# Antibody Fv against a Deinococcus DUF7669 domain

An arginine on a loop near the C-terminus marks one edge of this site, which also takes in helical surface and other positively charged side chains. The target is a DUF7669 domain-containing protein from Deinococcus, possibly just one domain of it. No experiments stand behind these structures or binding outcomes; all are predictions.

Target: MTCRDEILSVIRRLIQDRPDGEFGLSEVIQAMRTERSPYHKGTIMSYITSFMCANAPSARYRKYNDLERVGRGRYRLREPHWLPS

Starting Fv: VH: EVQLVESGGGLVQPGGSLRLSCAASGFTFSDYSMNWVRQAPGKGLEWVSYIDPDAELIYYADSVKGRFTISRDNAKNSLYLQMNSLRAEDTAVYYCARTNDYDGGSFNFDHWGQGTLVTVSS VL: DIQLTQSPSSLSASVGDRVTITCQASQDIDGDLNWYQQKPGKAPKLLIYDATKLHTGVPSRFSGSGSGTDFTFTISSLQPEDIATYYCQQSDSFPDFTFGGGTKVEIK

In silico complex, binder last:
């Protein structure tokens, strides 16, 4: 399971009962640490803020368009969270 | 106390190579992303390269891409910069800098080493 | 690329003076601006992060303000040990960190 896959799995769980679909960067980090993810905090942070963020200020290092930044440390999943399990 | 100590700088001819090291202590090195930042004599600061804790996200400034390679060894608490095909414009003091622990806001460089001088001259 | 323009490039002031340095970003960077102090022959040292927050151990005479494109760094009462070059740095476009050109502060 890749870091991206773990992040998306955690995000879907965090937002399942949230009308706005928003989450905090720190919530994902905490959840992944609680689940004993092999990925370190700085790696998770880098994935969410740039690698996976469609509107990251620098598109140069973006690879995926999974997330949208909606505020400081605040993000929203761009794809519907009803994806097949 | 957080400490970062760079080494490996020196005088090298254009086209040559150097390997810089940064020894870290006083914190859990494997939790932090790390950077190299350089400063040409009498000039300002220029970010050079970034590496995350798991070495999955590695980025370079355009000016060094293809010539420099950042790496880390978490078991040795060490950060490295392999510099190849060196040019006069690479002459600078090179700093090792730690990216802050996340607290919901910004990336900043909360701890720096004292730097190591690289001089590229004929 | 996000460009940061610092003003002035240098200044000279007396001990006890209020010193103000500005940093202007070429685009809106919200509050993702940091300030560093670099004394001659030394590494930079973080003073202010997130535009307004003091880093641990930084004296209260240092402060920062602003958001968006216009930011201000203030030393409320200049001390002899504050002789340094001050740099702003934006982190909004991670990992393409950009530094301002620096402001050299000297004592008259």
């Amino acid at each position: 399971m890749t870091c991206r896959d773990e992040i998306l799995s955690v995000i879907r769980r965090l937002i399942q009962d949230r009308p706005d679909g928003e989450f905090g960067l720190s919530e994902v980090i905490q959840a992944m640490r609680t689940e004993r993810s092999p990925y370190h905090k700085g790696t998770i942070m880098s994935y969410i803020t740039s690698f996976m963020c469609a509107n990251a200020p620098s598109a140069r290092y973006r690879k995926y368009n999974d997330l949208e930044r909606v505020g400081r440390g605040r993000y929203r999943l761009r794809e519907p969270h009803w994806l097949p399990s | 106390e957080v400490q970062l100590v760079e080494s490996g700088g020196g005088l090298v001819q254009p086209g040559g190579s150097l390997r810089l090291s940064c020894a870290a202590s006083g914190f859990t090195f494997s939790d932090y992303s790390m950077n190299w930042v350089r400063q040409a004599p009498g000039k300002g600061l220029e970010w050079v390269s970034y590496i995350d804790p798991d070495a999955e996200l590695i980025y370079y400034a355009d000016s060094v891409k293809g010539r420099f390679t950042i790496s880390r060894d978490n078991a040795k608490n060490s950060l490295y910069l392999q510099m190849n095909s060196l040019r006069a414009e690479d002459t600078a003091v090179y700093y090792c800098a730690r990216t802050n622990d996340y607290d919901g806001g910004s990336f900043n460089f909360d701890h720096w080493g004292q730097g190591t001088l690289v001089t590229v001259s004929s | 690329d996000i460009q940061l323009t610092q003003s002035p490039s240098s200044l000279s002031a007396s001990v006890g003076d209020r010193v103000t340095i500005t940093c202007q970003a070429s685009q809106d960077i919200d509050g993702d601006l940091n300030w560093y102090q670099q004394k001659p022959g030394k590494a930079p040292k973080l003073l202010i992060y997130d535009a307004t927050k003091l880093h641990t151990g930084v004296p209260s005479r240092f402060s920062g303000s602003g958001s968006g494109t216009d930011f201000t760094f203030t030393i409320s009462s200049l001390q002899p040990e504050d002789i340094a070059t001050y740099y702003c740095q934006q982190s909004d476009s991670f990992p393409d960190f950009t530094f301002g050109g620096g402001t050299k502060v000297e004592i008259k």

H: and L: mark the binder's heavy and light chains, and unprefixed residues belong to the target. Numbering is sequential along each chain and follows no antibody scheme. Each variant is built on, and compared with, the template, meaning the best design so far.

## CDR-H2 and the His40–Thr43 patch

The first variant has aspartate in place of H:Ser30, alanine in place of H:Asp31, glutamate in place of H:Asp52 and arginine in place of L:Pro95. Its predicted binding strength shrinks sharply. In the template, H:Ser30 and H:Asp31 graze His40, H:Asp52 hydrogen-bonds to Thr43, and L:Pro95 rests against Tyr61. A longer acid may overshoot Thr43, but the variant cannot be placed reliably and no single mutation can be blamed.

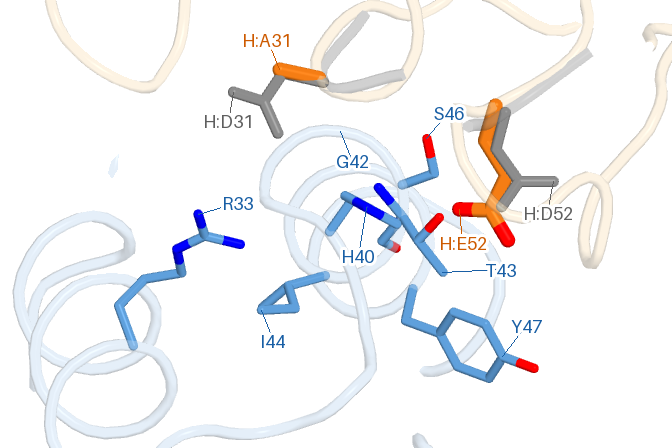
Glutamate in place of H:Asp52 and alanine in place of H:Asp31 near His40, Gly42 and Thr43, overlaid on the template's pose, with old side chains gray, new ones orange and target residues blue. In every panel, a dashed line is a polar contact in that particular model; the text goes by what most predictions agree on, which may be fewer bonds.

Against the template, the variant with tyrosine in place of H:Asp54 loses heavily on predicted affinity. The aspartate nestles against Tyr39, His40 and Thr43, hydrogen-bonding to the histidine's backbone and side chain and to the threonine. The tyrosine variant's pose is uncertain, but a bulky ring probably cannot reproduce this close polar fit.

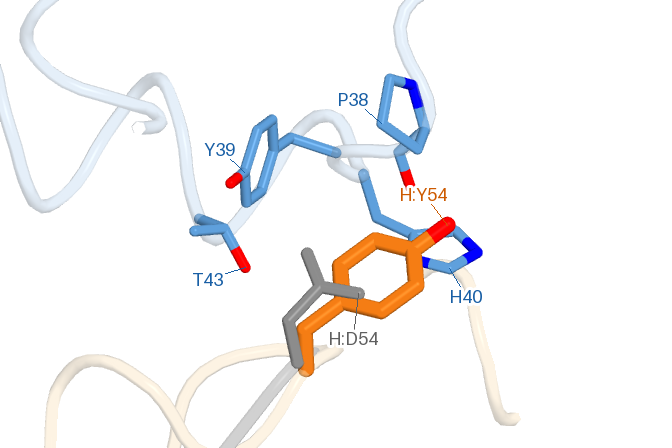
Tyrosine in place of H:Asp54, overlaid on the template's pose beside Tyr39, His40 and Thr43.

Once glycine is introduced in place of both H:Ser33 and H:Asp54, with alanine in place of H:Gly104 and threonine in place of H:Ser106, the modelled interaction weakens greatly. No dependable pose emerges. The serines and H:Gly104 only skim the target, so the missing H:Asp54 carboxylate is the likeliest cause, though the other mutations may contribute.

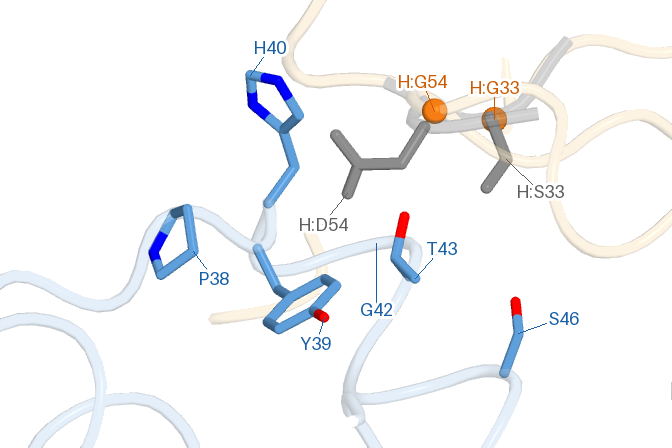
Glycine in place of H:Asp54 and H:Ser33, with His40, Thr43 and Ser46.

## The light-chain loops

For lysine in place of L:Ser93 together with glutamate in place of L:Pro95, predicted binding is lower. The serine lies loosely by Pro57 and Ser58, while the proline meets the Tyr61 ring. Removing proline may loosen CDR-L3, but the new contacts cannot be determined and the mutations are not separated.

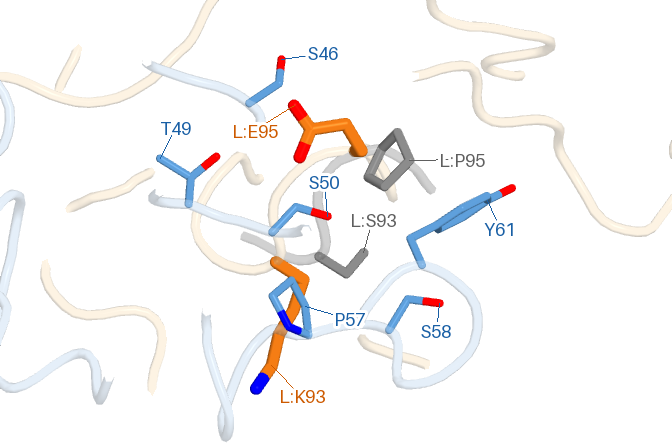
Glutamate in place of L:Pro95 and lysine in place of L:Ser93, with Pro57, Ser58 and Tyr61.

With serine in place of L:Asp32, predicted binding strength persists at about the same level. The aspartate forms salt bridges with Arg69 and Arg72, which serine scarcely reaches, and the H:Asp101–Lys41 bridge also disappears. These charge pairs seem dispensable, perhaps because water competes for them. The starting design remains the template.

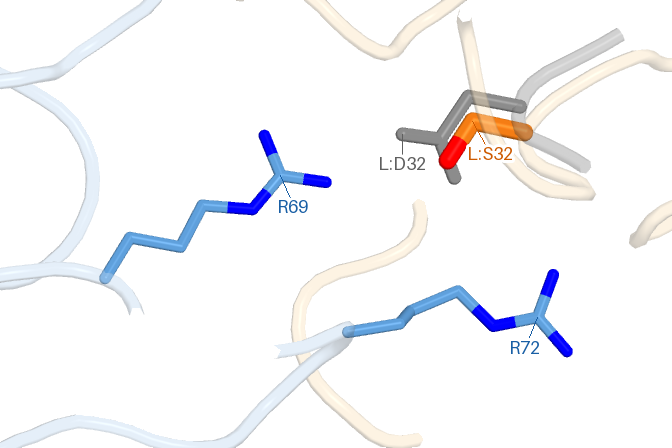
Serine in place of L:Asp32, beside Arg69 and Arg72.

## Around CDR-H3 and Arg72

The variant with aspartate in place of H:Gly104 wins by a wide margin on predicted affinity. Where glycine only brushes the Arg72–Gly73 loop, aspartate lies against Arg72, pairs with its charge and makes a backbone-to-backbone hydrogen bond with Gly73. This closer fit plausibly explains the gain. Elsewhere, H:Glu56 settles against Thr43 and Tyr47, while the H:Tyr50–Ser46, H:Asp101–Lys41 and H:Phe107–Met45 contacts lapse. This variant becomes the template.

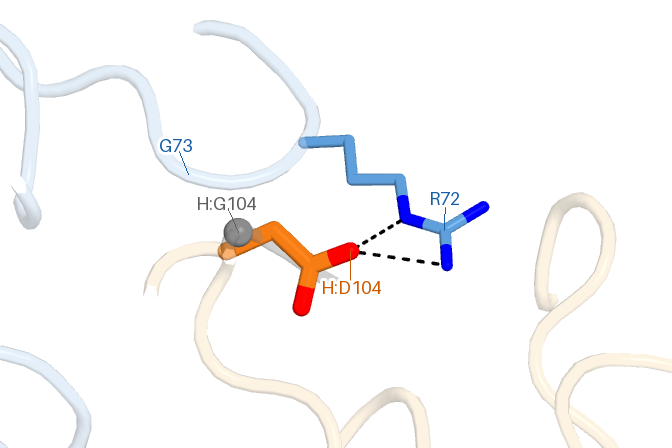
Aspartate in place of H:Gly104, with Arg72 and Gly73.

With tryptophan in place of H:Asp101 and glutamate in place of L:Asp32, the computed interaction strengthens. Like the aspartate before it, tryptophan hydrogen-bonds to Lys41 through its backbone and touches Met45, but it offers the methionine a broad nonpolar face. L:Glu32 shifts its position's salt bridge from Arg72 to Arg69 while lying along Arg72, and the H:Tyr50–Ser46 hydrogen bond returns. This variant alone cannot divide the credit, and both mutations enter the template.

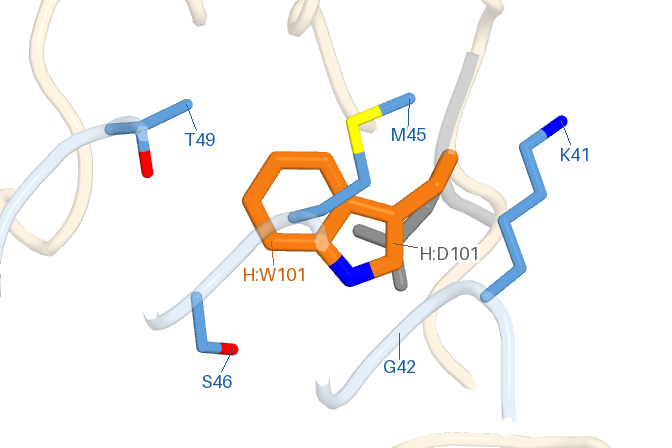
Tryptophan in place of H:Asp101, near Lys41 and Met45.

For alanine in place of L:Ser93, predicted binding is steady. Either small side chain sits against Pro57, suggesting that the hydroxyl adds little. The template keeps serine.

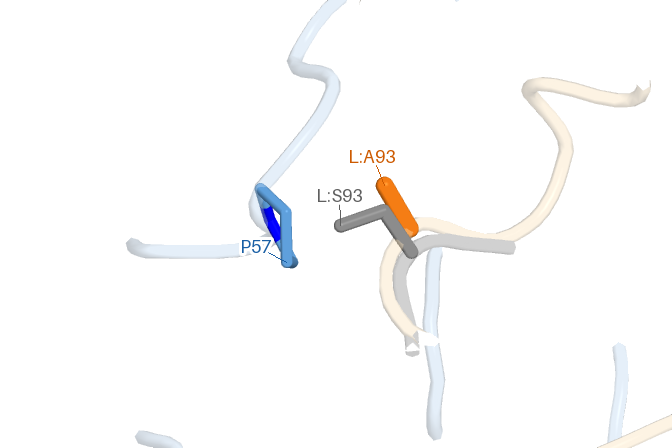
Alanine in place of L:Ser93, beside Pro57.

When threonine stands in place of H:Ser106, expected binding strength holds roughly level. The larger side chain turns a glancing contact with Arg72 into real packing, but L:Glu32 stops leaning on that arginine. The changes may cancel, and the template is unchanged.

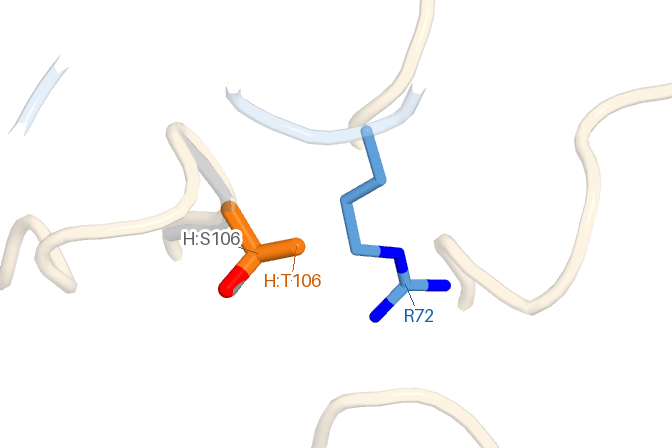
Threonine in place of H:Ser106, beside Arg72.

## The Lys41–Ser50 helix and its neighbouring loop

The next variant combines aspartate in place of H:Tyr50, serine in place of H:Asp104, methionine in place of H:Gly105 and leucine in place of L:Phe94. It loses badly to the template on predicted affinity. H:Asp50 fails to keep the hydrogen bond to Ser46, H:Ser104 lets go of Arg72 and Gly73, and H:Asp103 parts from Ser26 and Lys41. The methionine does reach Leu25, Arg72 and Gly73, and the leucine stays by Ser46 and Ser50. The new packing apparently cannot offset the lost polar contacts, although individual effects are unresolved.

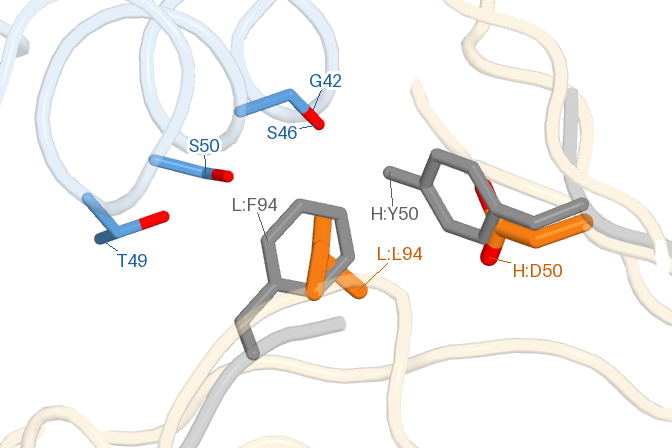
Leucine in place of L:Phe94 and aspartate in place of H:Tyr50, with Ser46, Thr49 and Ser50.

Once aspartate returns in place of H:Trp101, the predicted interaction weakens. The backbone hydrogen bond to Lys41 survives, but the Met45 contact does not. Because L:Glu32 is still present, this isolates a benefit from tryptophan, probably because its ring suits methionine better than a short, charged group does.

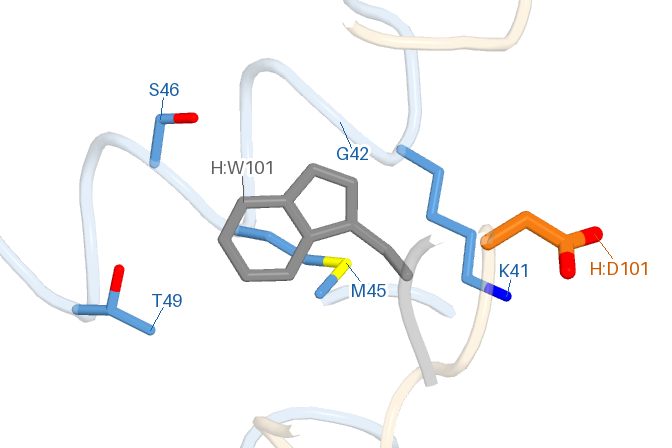
Aspartate in place of H:Trp101, near Lys41 and Met45.

For proline in place of L:Asp50, modelled binding is essentially steady. Proline gives up the salt bridge to Arg72 and finds no lasting contact, and the H:Asp104–Arg72 and L:Glu32–Arg69 bridges go too. The contacts do not explain this tolerance, which hints that H:Asp104 offers more than charge pairing. The template keeps L:Asp50.

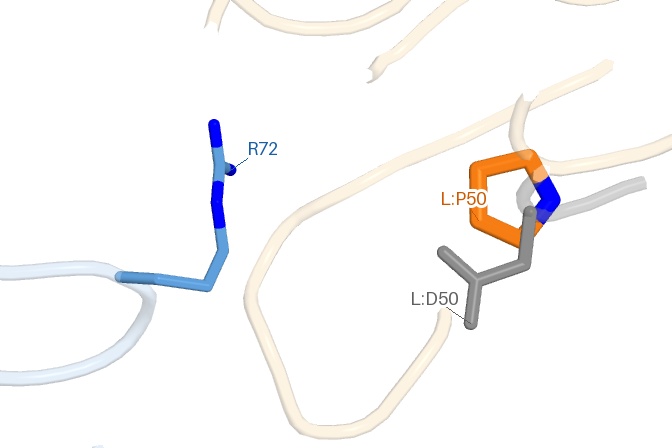
Proline in place of L:Asp50, with Arg72.

With arginine in place of H:Trp101 and glutamine in place of L:Asp50, predicted binding strength shrinks. Arginine still touches Met45 but loses the backbone bond to Lys41, and glutamine leaves Arg72. The H:Asp62–Arg60 and L:Glu32–Arg69 bridges also break. Since L:Asp50 tolerates proline, suspicion falls on the arginine, which brings positive charge near Lys41, but it is not tested alone.

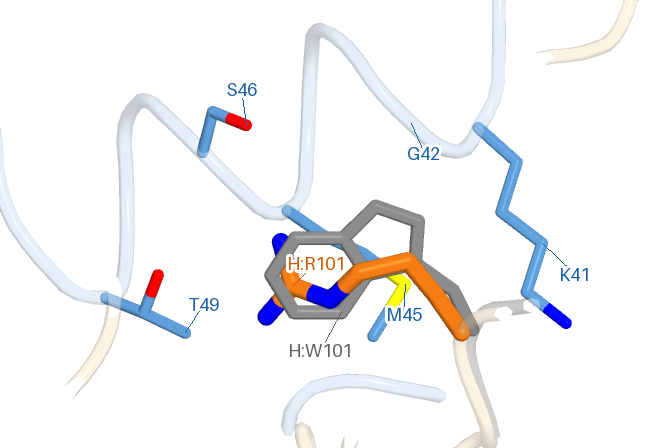
Arginine in place of H:Trp101, near Lys41 and Met45.

## Phe51 and the Pro57–Tyr61 stretch

Another variant carries isoleucine in place of H:Leu57, threonine in place of H:Ser106, tyrosine in place of L:Asp92 and threonine in place of L:Phe97. Against the template, it wins on predicted affinity. Isoleucine keeps leucine's contacts with Ser46, Tyr47 and Phe51, and H:Thr106 meets Arg72. L:Tyr92 trades polar bonds to Arg69 for packing against Pro57, a natural partner for an aromatic ring. Position L:97 stays off the target. Nearby, L:Asp96 gains bonds to Ser58 and Arg60, and H:Tyr59 to the Tyr61 backbone. H:Thr106 was neutral alone and the others are not isolated, so the credit belongs to the set, which becomes the template.

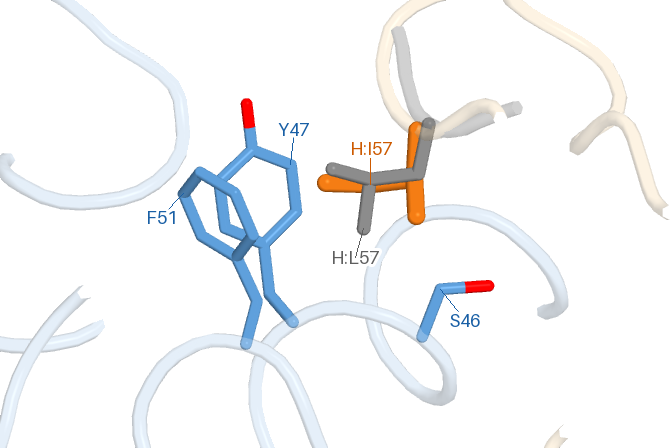
Isoleucine in place of H:Leu57, with Ser46, Tyr47 and Phe51.

Once leucine is introduced in place of L:Asp96, the predicted interaction persists almost unaltered. The aspartate hydrogen-bonds to Ser58, pairs with Arg60 and touches Tyr61, whereas leucine merely grazes them. A new bond from the L:Ser93 backbone to Ser58 may compensate. The template keeps aspartate.

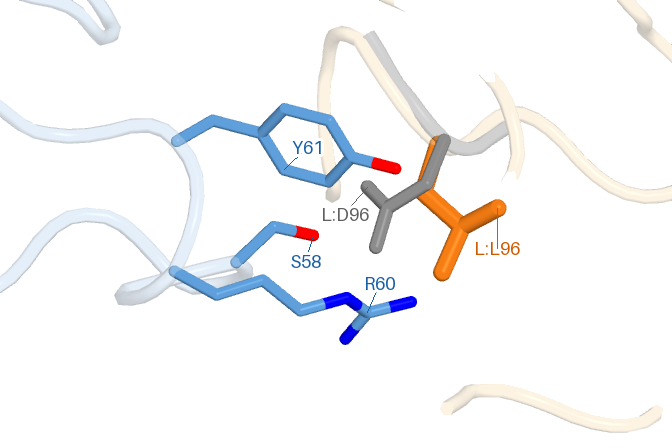
Leucine in place of L:Asp96, with Ser58, Arg60 and Tyr61.

## The whole interface

The best design carries H:Ile57, H:Trp101, H:Asp104, H:Thr106, L:Glu32, L:Tyr92 and L:Thr97. It is predicted to bind far better than the start, and its interface is modelled with confidence.

Final Fv: VH: EVQLVESGGGLVQPGGSLRLSCAASGFTFSDYSMNWVRQAPGKGLEWVSYIDPDAEIIYYADSVKGRFTISRDNAKNSLYLQMNSLRAEDTAVYYCARTNWYDDGTFNFDHWGQGTLVTVSS VL: DIQLTQSPSSLSASVGDRVTITCQASQDIDGELNWYQQKPGKAPKLLIYDATKLHTGVPSRFSGSGSGTDFTFTISSLQPEDIATYYCQQSYSFPDTTFGGGTKVEIK

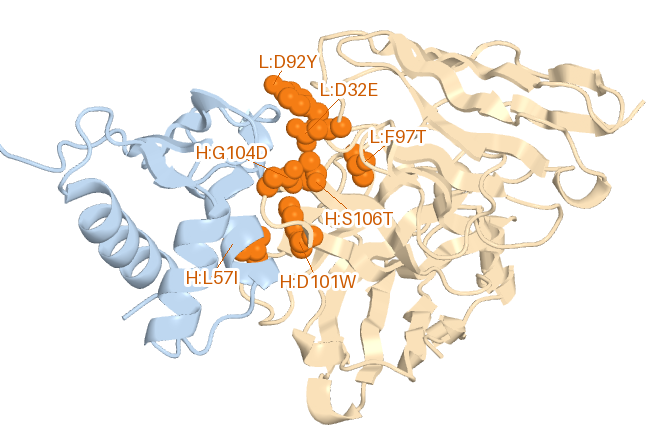
The final complex, with the target pale blue, the binder pale orange and side chains that differ from the start as orange spheres.

The predictions favor a short acid at H:54 against His40 and Thr43, aspartate at H:104 fitted to the Arg72–Gly73 loop, and a large aromatic at H:101 over Met45. These positions have the support of single mutations. Evidence from combinations alone favors keeping H:Asp52 at Thr43, H:Tyr50 and L:Phe94 at Ser46 and L:Pro95 at Tyr61, with a branched hydrophobe at H:57 by Tyr47 and Phe51 and a ring at L:92 by Pro57.

The predictions argue against bulk or glycine at H:54, charge at H:101 and, less certainly, charge at L:95. The acids at L:32, L:50 and L:96 each prove replaceable in the models, so a salt bridge to one of this target's arginines is not, by itself, a reason to expect tighter binding.